Student: What surface does this nanobody cover? The target is a peptidase S24/S26A/S26B/S26C domain-containing protein from Alphaproteobacteria.

Target: MATGQSSFFEPPVPASALKHPDLRIQQVLCDAMEPTYRRGRDYVMVLPVDRYQYPSIYVIELCGEPIIRRVERRLDGRYEIMTDRKEYSNHFLTHQEFNDCVLGIVVADIKVRDERMIREVTQ

Starting nanobody: QVQLVESGGGLVQAGGSLRLSCTASGRTISGLSLAWFRQAPGKERDRVSAISWPIDFTWYHDSVKGRFTISRDNAKNTVYLQMNSLKPEDTAVYYCAAWESKSGLKSEDGFYWGQGTQVTVSS

Modelled complex:
Amino acid sequence: MATGQSSFFEPPVPASALKHPDLRIQQVLCDAMEPTYRRGRDYVMVLPVDRYQYPSIYVIELCGEPIIRRVERRLDGRYEIMTDRKEYSNHFLTHQEFNDCVLGIVVADIKVRDERMIREVTQ
Amino acid sequence: QVQLVESGGGLVQAGGSLRLSCTASGRTISGLSLAWFRQAPGKERDRVSAISWPIDFTWYHDSVKGRFTISRDNAKNTVYLQMNSLKPEDTAVYYCAAWESKSGLKSEDGFYWGQGTQVTVSS
């Protein structure tokens, strides 16, 4: 937000900002976030972070794999690592444990409409 | 500095089972992700299975899913690989590996490695 001046309307994020080289595209590889994300069909745009920001969806490293989870801070100060699919168990991490495994925060979702057309571009 | 020592390898007939153990010294395995790799003669070293820290997520190569099970016992400072329904193609030197959080996405140069244990599966 601009400091020293008030705005009654913030402009939308320009398309050029979504091409910033720090932003990463991460495929959803697990079904643990259904129905929010579909395994293998959805992607997320990720901004690298090295610590908790606020309640949101994050990418964390587990087993050398990027894993997508919902994260929020509990009243006891620990971070709850949650799945949206009810069959999975939630986990709790200390502040240090979460910061040690976090890779980034999800800033946008990418829903692929036409996989065939995308594949044809890459051929 | 951590030293990893594998044990439990040997000769077994196809269809048999073996349990590999990897015991760490010099530091606790708490705080480390752990993996088993294998290398057959003339082949590249492949990751077989992994178990993460701080959440014990497990990963399995498709060729071993349903047959192999990785587990860790932090109190004994040991990681295990239970190998069931062994096939001749599982014949390899099996290596235990460990890494600190986020290092697994960067490169294997930061991994701690054991010396390996031979597994031979006869027809």

Tutor: It covers a largely hydrophobic patch around target L62, C63, I81 and L93, bordered by acidic E65, E97 and D100. The binder's CDR2 lies over the patch, while CDR3 reaches toward target D100. Numbering is sequential along each chain, with no antibody scheme. All structures and binding effects here are computed, not measured.

Student: I'm thinking about S101→H for the binder. Is it worth it?

Tutor: Probably not; binding is predicted to fall sharply. In the parent, the best design so far, S101 of CDR3 rests against target D100. The variant has no reliable pose, so crowding by the larger ring is only a guess.

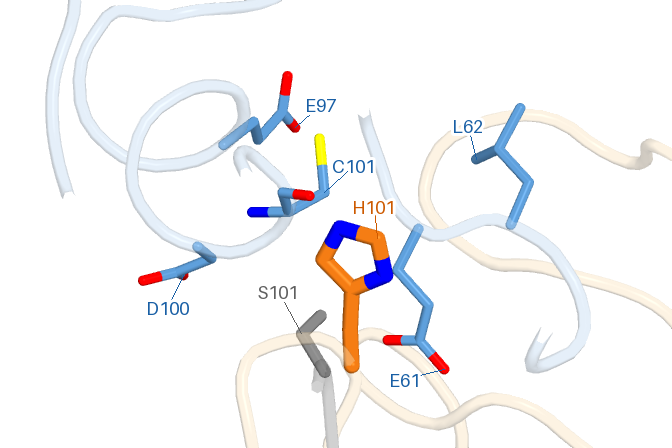
S101→H overlaid on the parent's pose, with the old side chain gray, the new one orange, and target residues including E97, D100 and C101 blue. Throughout, dashed lines are the polar contacts of just the one model drawn; the discussion ignores those that don't recur across predictions.

Student: If we make I55→M, do we lose affinity?

Tutor: No, we're predicted to gain it. Either side chain at this CDR2 position touches target L62, I81, H91 and L93. Elsewhere, binder F57 gains target I67, binder W59 loses target C63, and binder K102 loses target C101 and a backbone hydrogen bond to E61. Flexible, unbranched methionine may fit the patch better, though the contacts don't settle that. This variant becomes the parent.

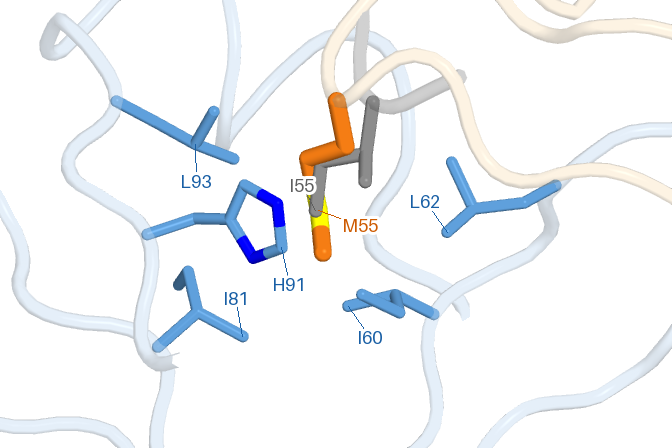
I55→M among target I60, L62, I81, H91 and L93.

Student: How does A50→G + L105→F change affinity for the target?

Tutor: It lowers predicted affinity greatly. In the parent, A50 of CDR2 meets target C63, and L105 of CDR3 meets target E61 and G64. The variant cannot be placed with confidence. The lost methyl group, the added ring or both could be responsible.

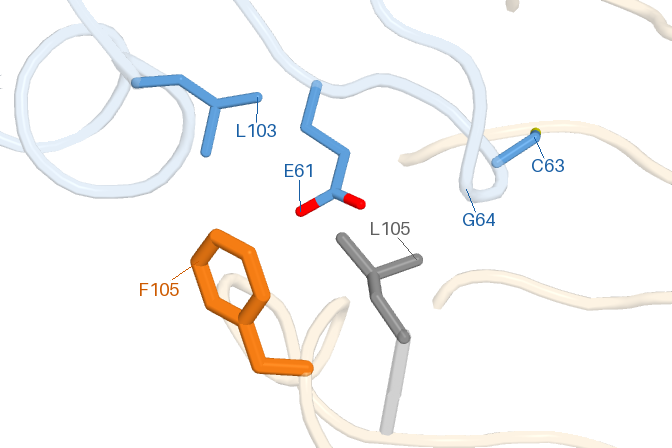
L105→F superposed on the parent's pose, near target E61, C63, G64 and L103.

Student: Is F57→W something I'd regret ordering, binding-wise?

Tutor: Probably; modelled binding gets much worse. Binder F57, in CDR2, lies against target L62, C63 and I67. Tryptophan keeps the aromatic character, yet no convincing complex emerges, perhaps because its double ring is too large for the space.

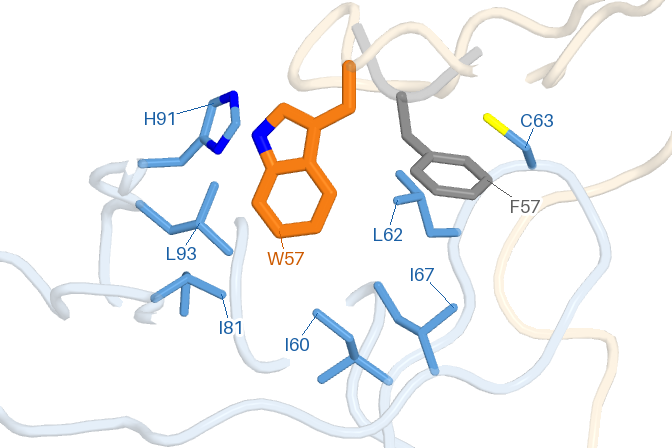
F57→W with surrounding target residues, including L62, C63 and I67.

Student: Is M55→I + F57→Y a gain-of-affinity pair?

Tutor: No, it reduces predicted affinity. Binder I55 keeps target L62, I81 and H91 but loses L93. Binder Y57 keeps the old ring's partners and adds target E65, while binder K102 regains target C101. Poorer coverage of the hydrophobic patch may outweigh those additions, but the two substitutions aren't separated here.

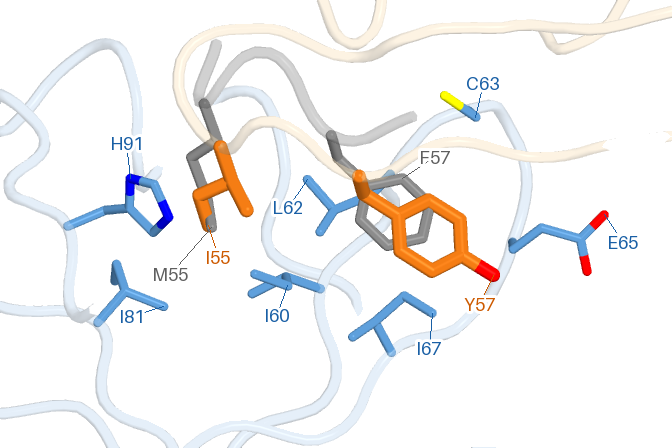
M55→I + F57→Y beside target L62, C63, E65, I67, I81 and H91.

Student: Would the P54→F + S101→T variant bind more weakly than the parent, or more strongly?

Tutor: Far more weakly, by prediction. The parent's P54, in CDR2, sits against target L93 and E97, while its S101 only grazes target D100. Both substitutions add bulk, and one removes proline's backbone constraint. Without a trustworthy pose, this variant can't tell us which matters.

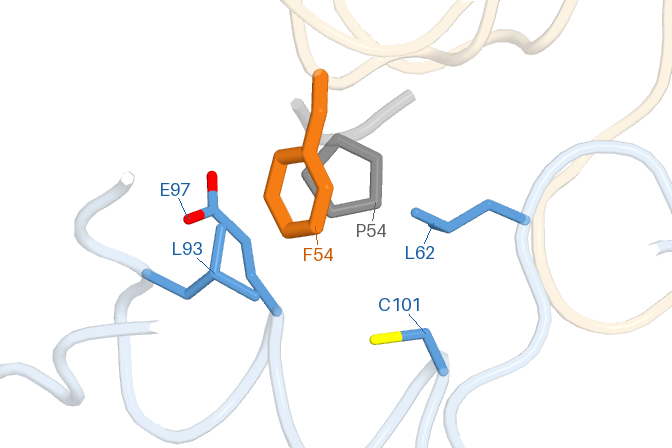
P54→F placed on the parent's pose, with target L62, L93, E97 and C101.

Student: Is S52→D + P54→D worth making?

Tutor: Probably not; a steep fall in binding is predicted. Binder S52 touches target L62 in the parent, close to P54 in CDR2. The variant's placement is uncertain, but two carboxylates would plausibly be costly beside the target's leucines and its negatively charged E97.

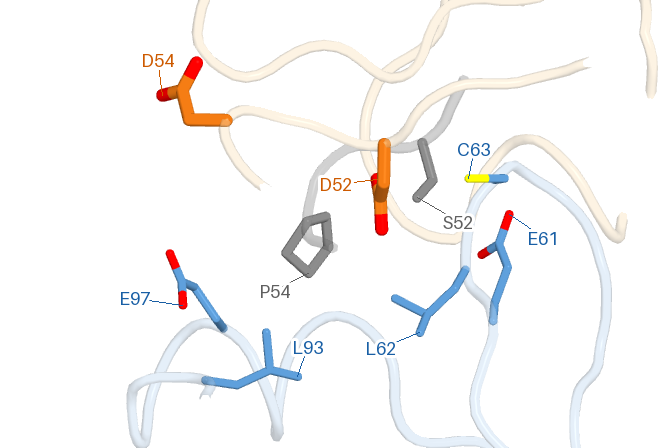
S52→D + P54→D near target E61, L62, C63, L93 and E97.

Student: If we make P54→F alone, do we lose affinity?

Tutor: Yes, predicted affinity falls heavily, so this substitution is damaging even without S101→T. Proline's contacts with target L93 and E97 give way to no dependable arrangement. Its compact ring may both fit the surface and hold CDR2 in shape.

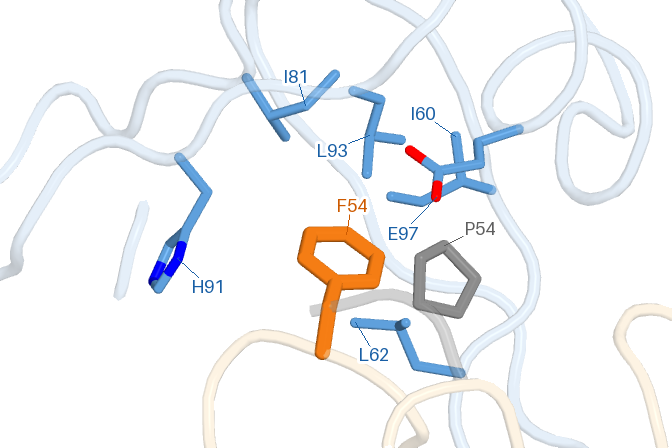
P54→F with target residues including L62, H91, L93 and E97.

Student: What does P54→M do to affinity?

Tutor: It is expected to lower it greatly. Here there is a pose to read: methionine keeps target L93, loses E97 and adds L62 and C101, and binder K102 also reaches target C101. The extra contacts don't explain the loss. As with phenylalanine, giving up proline's shape or rigidity may be the cost.

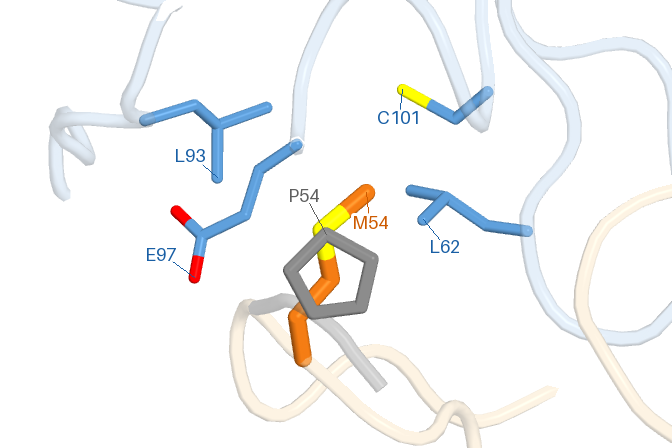
P54→M beside target L62, L93, E97 and C101.

Student: Would I regret ordering P54→E + F57→I?

Tutor: Probably; computed binding is far worse. The parent's proline touches target L93 and E97, and its phenyl ring covers target L62, C63 and I67. The variant's contacts are unresolved. Glutamate could repel target E97, and isoleucine could cover less surface, but neither effect is isolated.

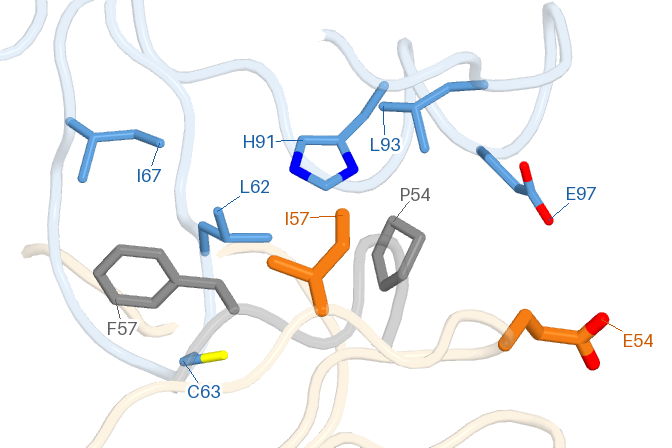
P54→E + F57→I with target L62, C63, I67, H91, L93 and E97.

Student: Does W59→H + L105→Q bring a gain in affinity?

Tutor: No, a large reduction is predicted. Binder W59, in CDR2, leans on target E65 and hydrogen-bonds to it, while binder L105 touches target E61 and G64. The variant finds no clear binding position. Both substitutions remove nonpolar surface, which might loosen the edge of the interface.

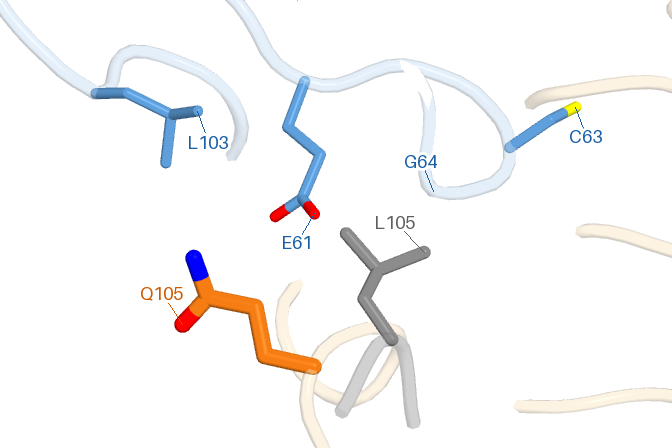
L105→Q overlaid on the parent's pose, beside target E61, C63, G64 and L103.

Student: Would K102→N bind more weakly or more strongly than the parent?

Tutor: Much more weakly, the prediction says. Binder K102, in CDR3, hydrogen-bonds to the backbone of target N99 and lies against D100. Asparagine is shorter and neutral, so it may lack the reach or charge for this acidic edge, though there is no reliable pose to confirm that.

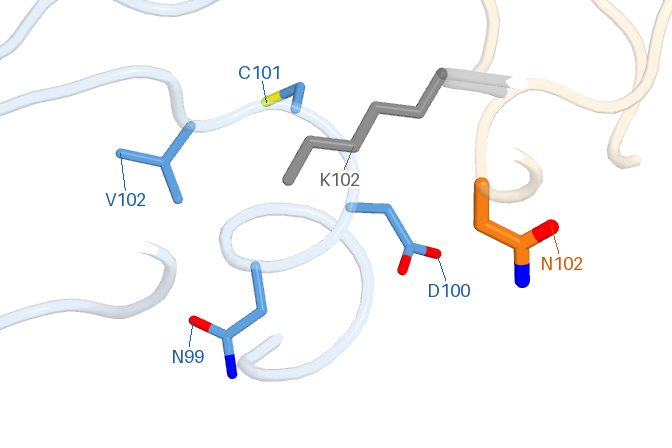
K102→N superposed on the parent's pose, with target N99, D100, C101 and V102.

Student: I'm considering F57→W + K102→Q. Worth it?

Tutor: Probably not; binding is predicted to drop a long way. The parent's ring on target L62, C63 and I67 and its lysine beside target N99 and D100 both change, leaving no credible complex. F57→W is already harmful alone, so we learn little about the glutamine.

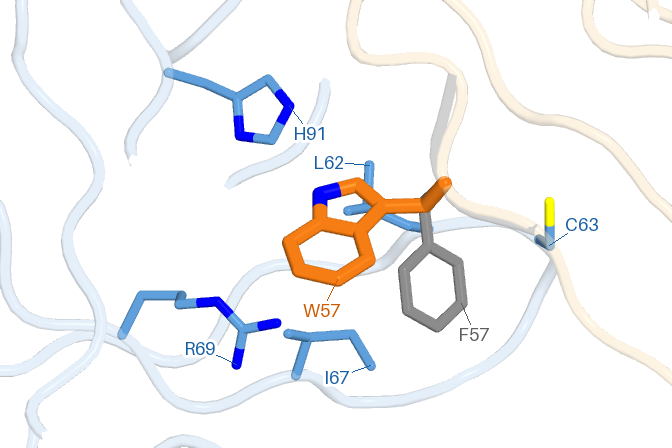
F57→W placed on the parent's pose, near target L62, C63, I67, R69 and H91.

Student: If we make S101→E, does it cost affinity?

Tutor: Yes, modelled affinity falls sharply. The parent's serine just brushes target D100. Glutamate would bring a negative charge close to that aspartate, so repulsion is a reasonable inference, although the variant's geometry is uncertain.

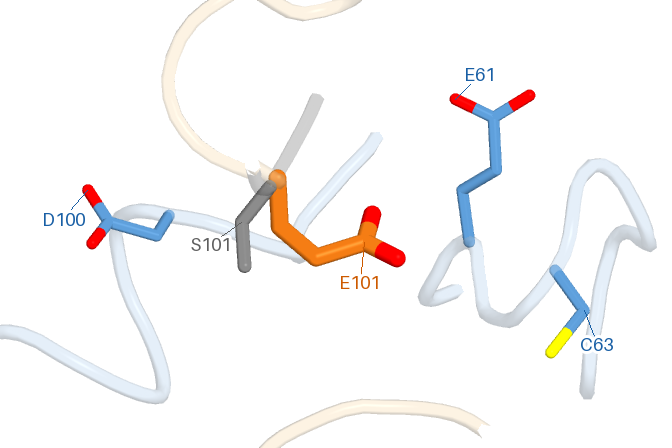
S101→E overlaid on the parent's pose, with target E61, C63 and D100.

Student: How does S103→R change affinity?

Tutor: It raises predicted affinity. Binder S103, in CDR3, has no lasting contact with the target. Arginine reaches target D50 and V102 and hydrogen-bonds to the backbone of N99 and V102, while its own backbone bonds to that of target D100. A long, positive hydrogen-bond donor seems well suited to this acidic edge. The parent now carries M55 and R103.

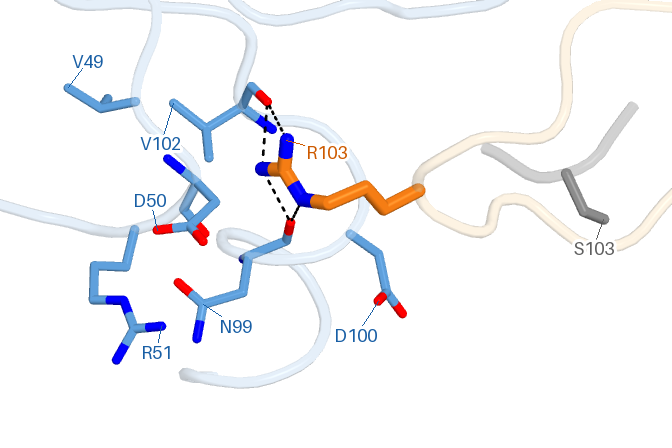
S103→R, with the old binder laid onto the new pose, near target D50, N99, D100 and V102.

Student: Is F57→Q an order I'd regret?

Tutor: Probably; expected binding is much poorer. In this parent, F57 spans target L62, C63, E65 and I67, and with glutamine the binder has no well-defined placement. A flexible polar amide is presumably a poor replacement for a flat hydrophobic ring.

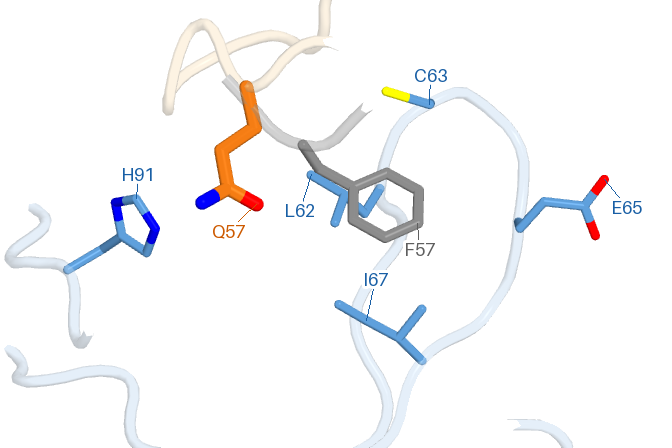
F57→Q beside target L62, C63, E65, I67 and H91.

Student: Is M55→I on this parent a gain-of-affinity substitution?

Tutor: No, predicted affinity drops greatly. Binder M55 touches target L62, I81, H91 and L93, and now makes a backbone hydrogen bond to H91. Isoleucine gives no secure pose here, although it has one in the starting design. Its branching near the backbone may fit less well, but the contacts don't explain why the penalty is so large.

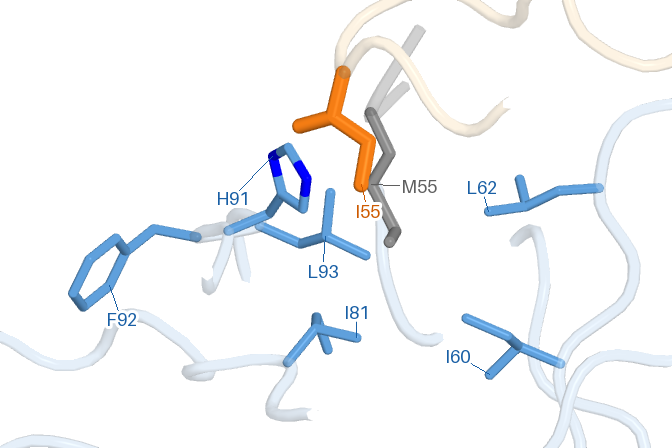
M55→I among target I60, L62, I81, H91, F92 and L93.

Student: Would S101→Q + K102→R bind more weakly than the parent, or more strongly?

Tutor: More strongly, according to the prediction. The parent's S101 and K102 both only skim target D100. Now binder Q101 rests against that residue and hydrogen-bonds to its backbone, while binder R102 forms a salt bridge with it. Glutamine offers a donor without glutamate's charge or histidine's rigid ring, and arginine keeps the positive charge. Either may drive the gain, and both are carried forward.

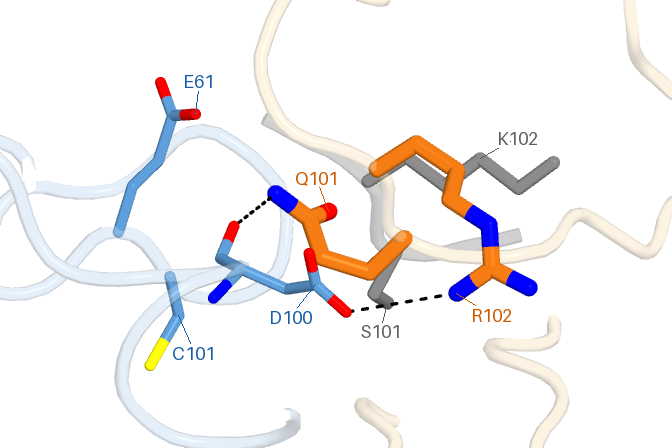
S101→Q + K102→R with target E61, D100 and C101.

Student: Which design comes out best overall?

Tutor: The one with I55→M + S101→Q + K102→R + S103→R. It is predicted to bind far better than the starting nanobody, and its interface is modelled with confidence.

Its sequence: QVQLVESGGGLVQAGGSLRLSCTASGRTISGLSLAWFRQAPGKERDRVSAISWPMDFTWYHDSVKGRFTISRDNAKNTVYLQMNSLKPEDTAVYYCAAWEQRRGLKSEDGFYWGQGTQVTVSS

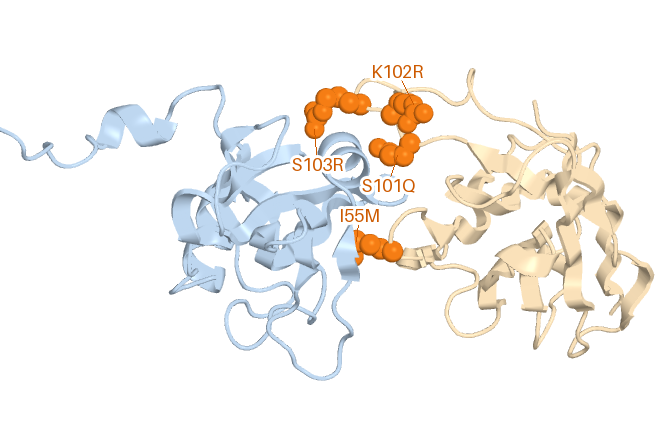
The whole final complex, with the target pale blue, the binder pale orange and the side chains that differ from the start as orange spheres.

Student: So what does this target want from a binder?

Tutor: The predictions favor a closely fitted, hydrophobic CDR2. That means proline at binder position 54 against target L93 and E97, methionine at 55 among target I60, L62, I81, H91 and L93, and phenylalanine at 57 across target L62, C63, E65 and I67. Around them, binder A50 and framework R47 meet target C63, binder S52 meets target L62, and binder W59 meets target E65, though no variant isolates their contributions.

In CDR3, they favor long hydrogen-bond donors and positive charge: binder Q101 and R102 together at target D100, and binder R103 reaching target D50 and the backbone of N99 and V102.

They argue against replacing binder P54 or F57, even with other hydrophobic residues, and against returning to isoleucine at 55. They also disfavor histidine at 101, asparagine at 102, and new negative charges beside the target's acidic border.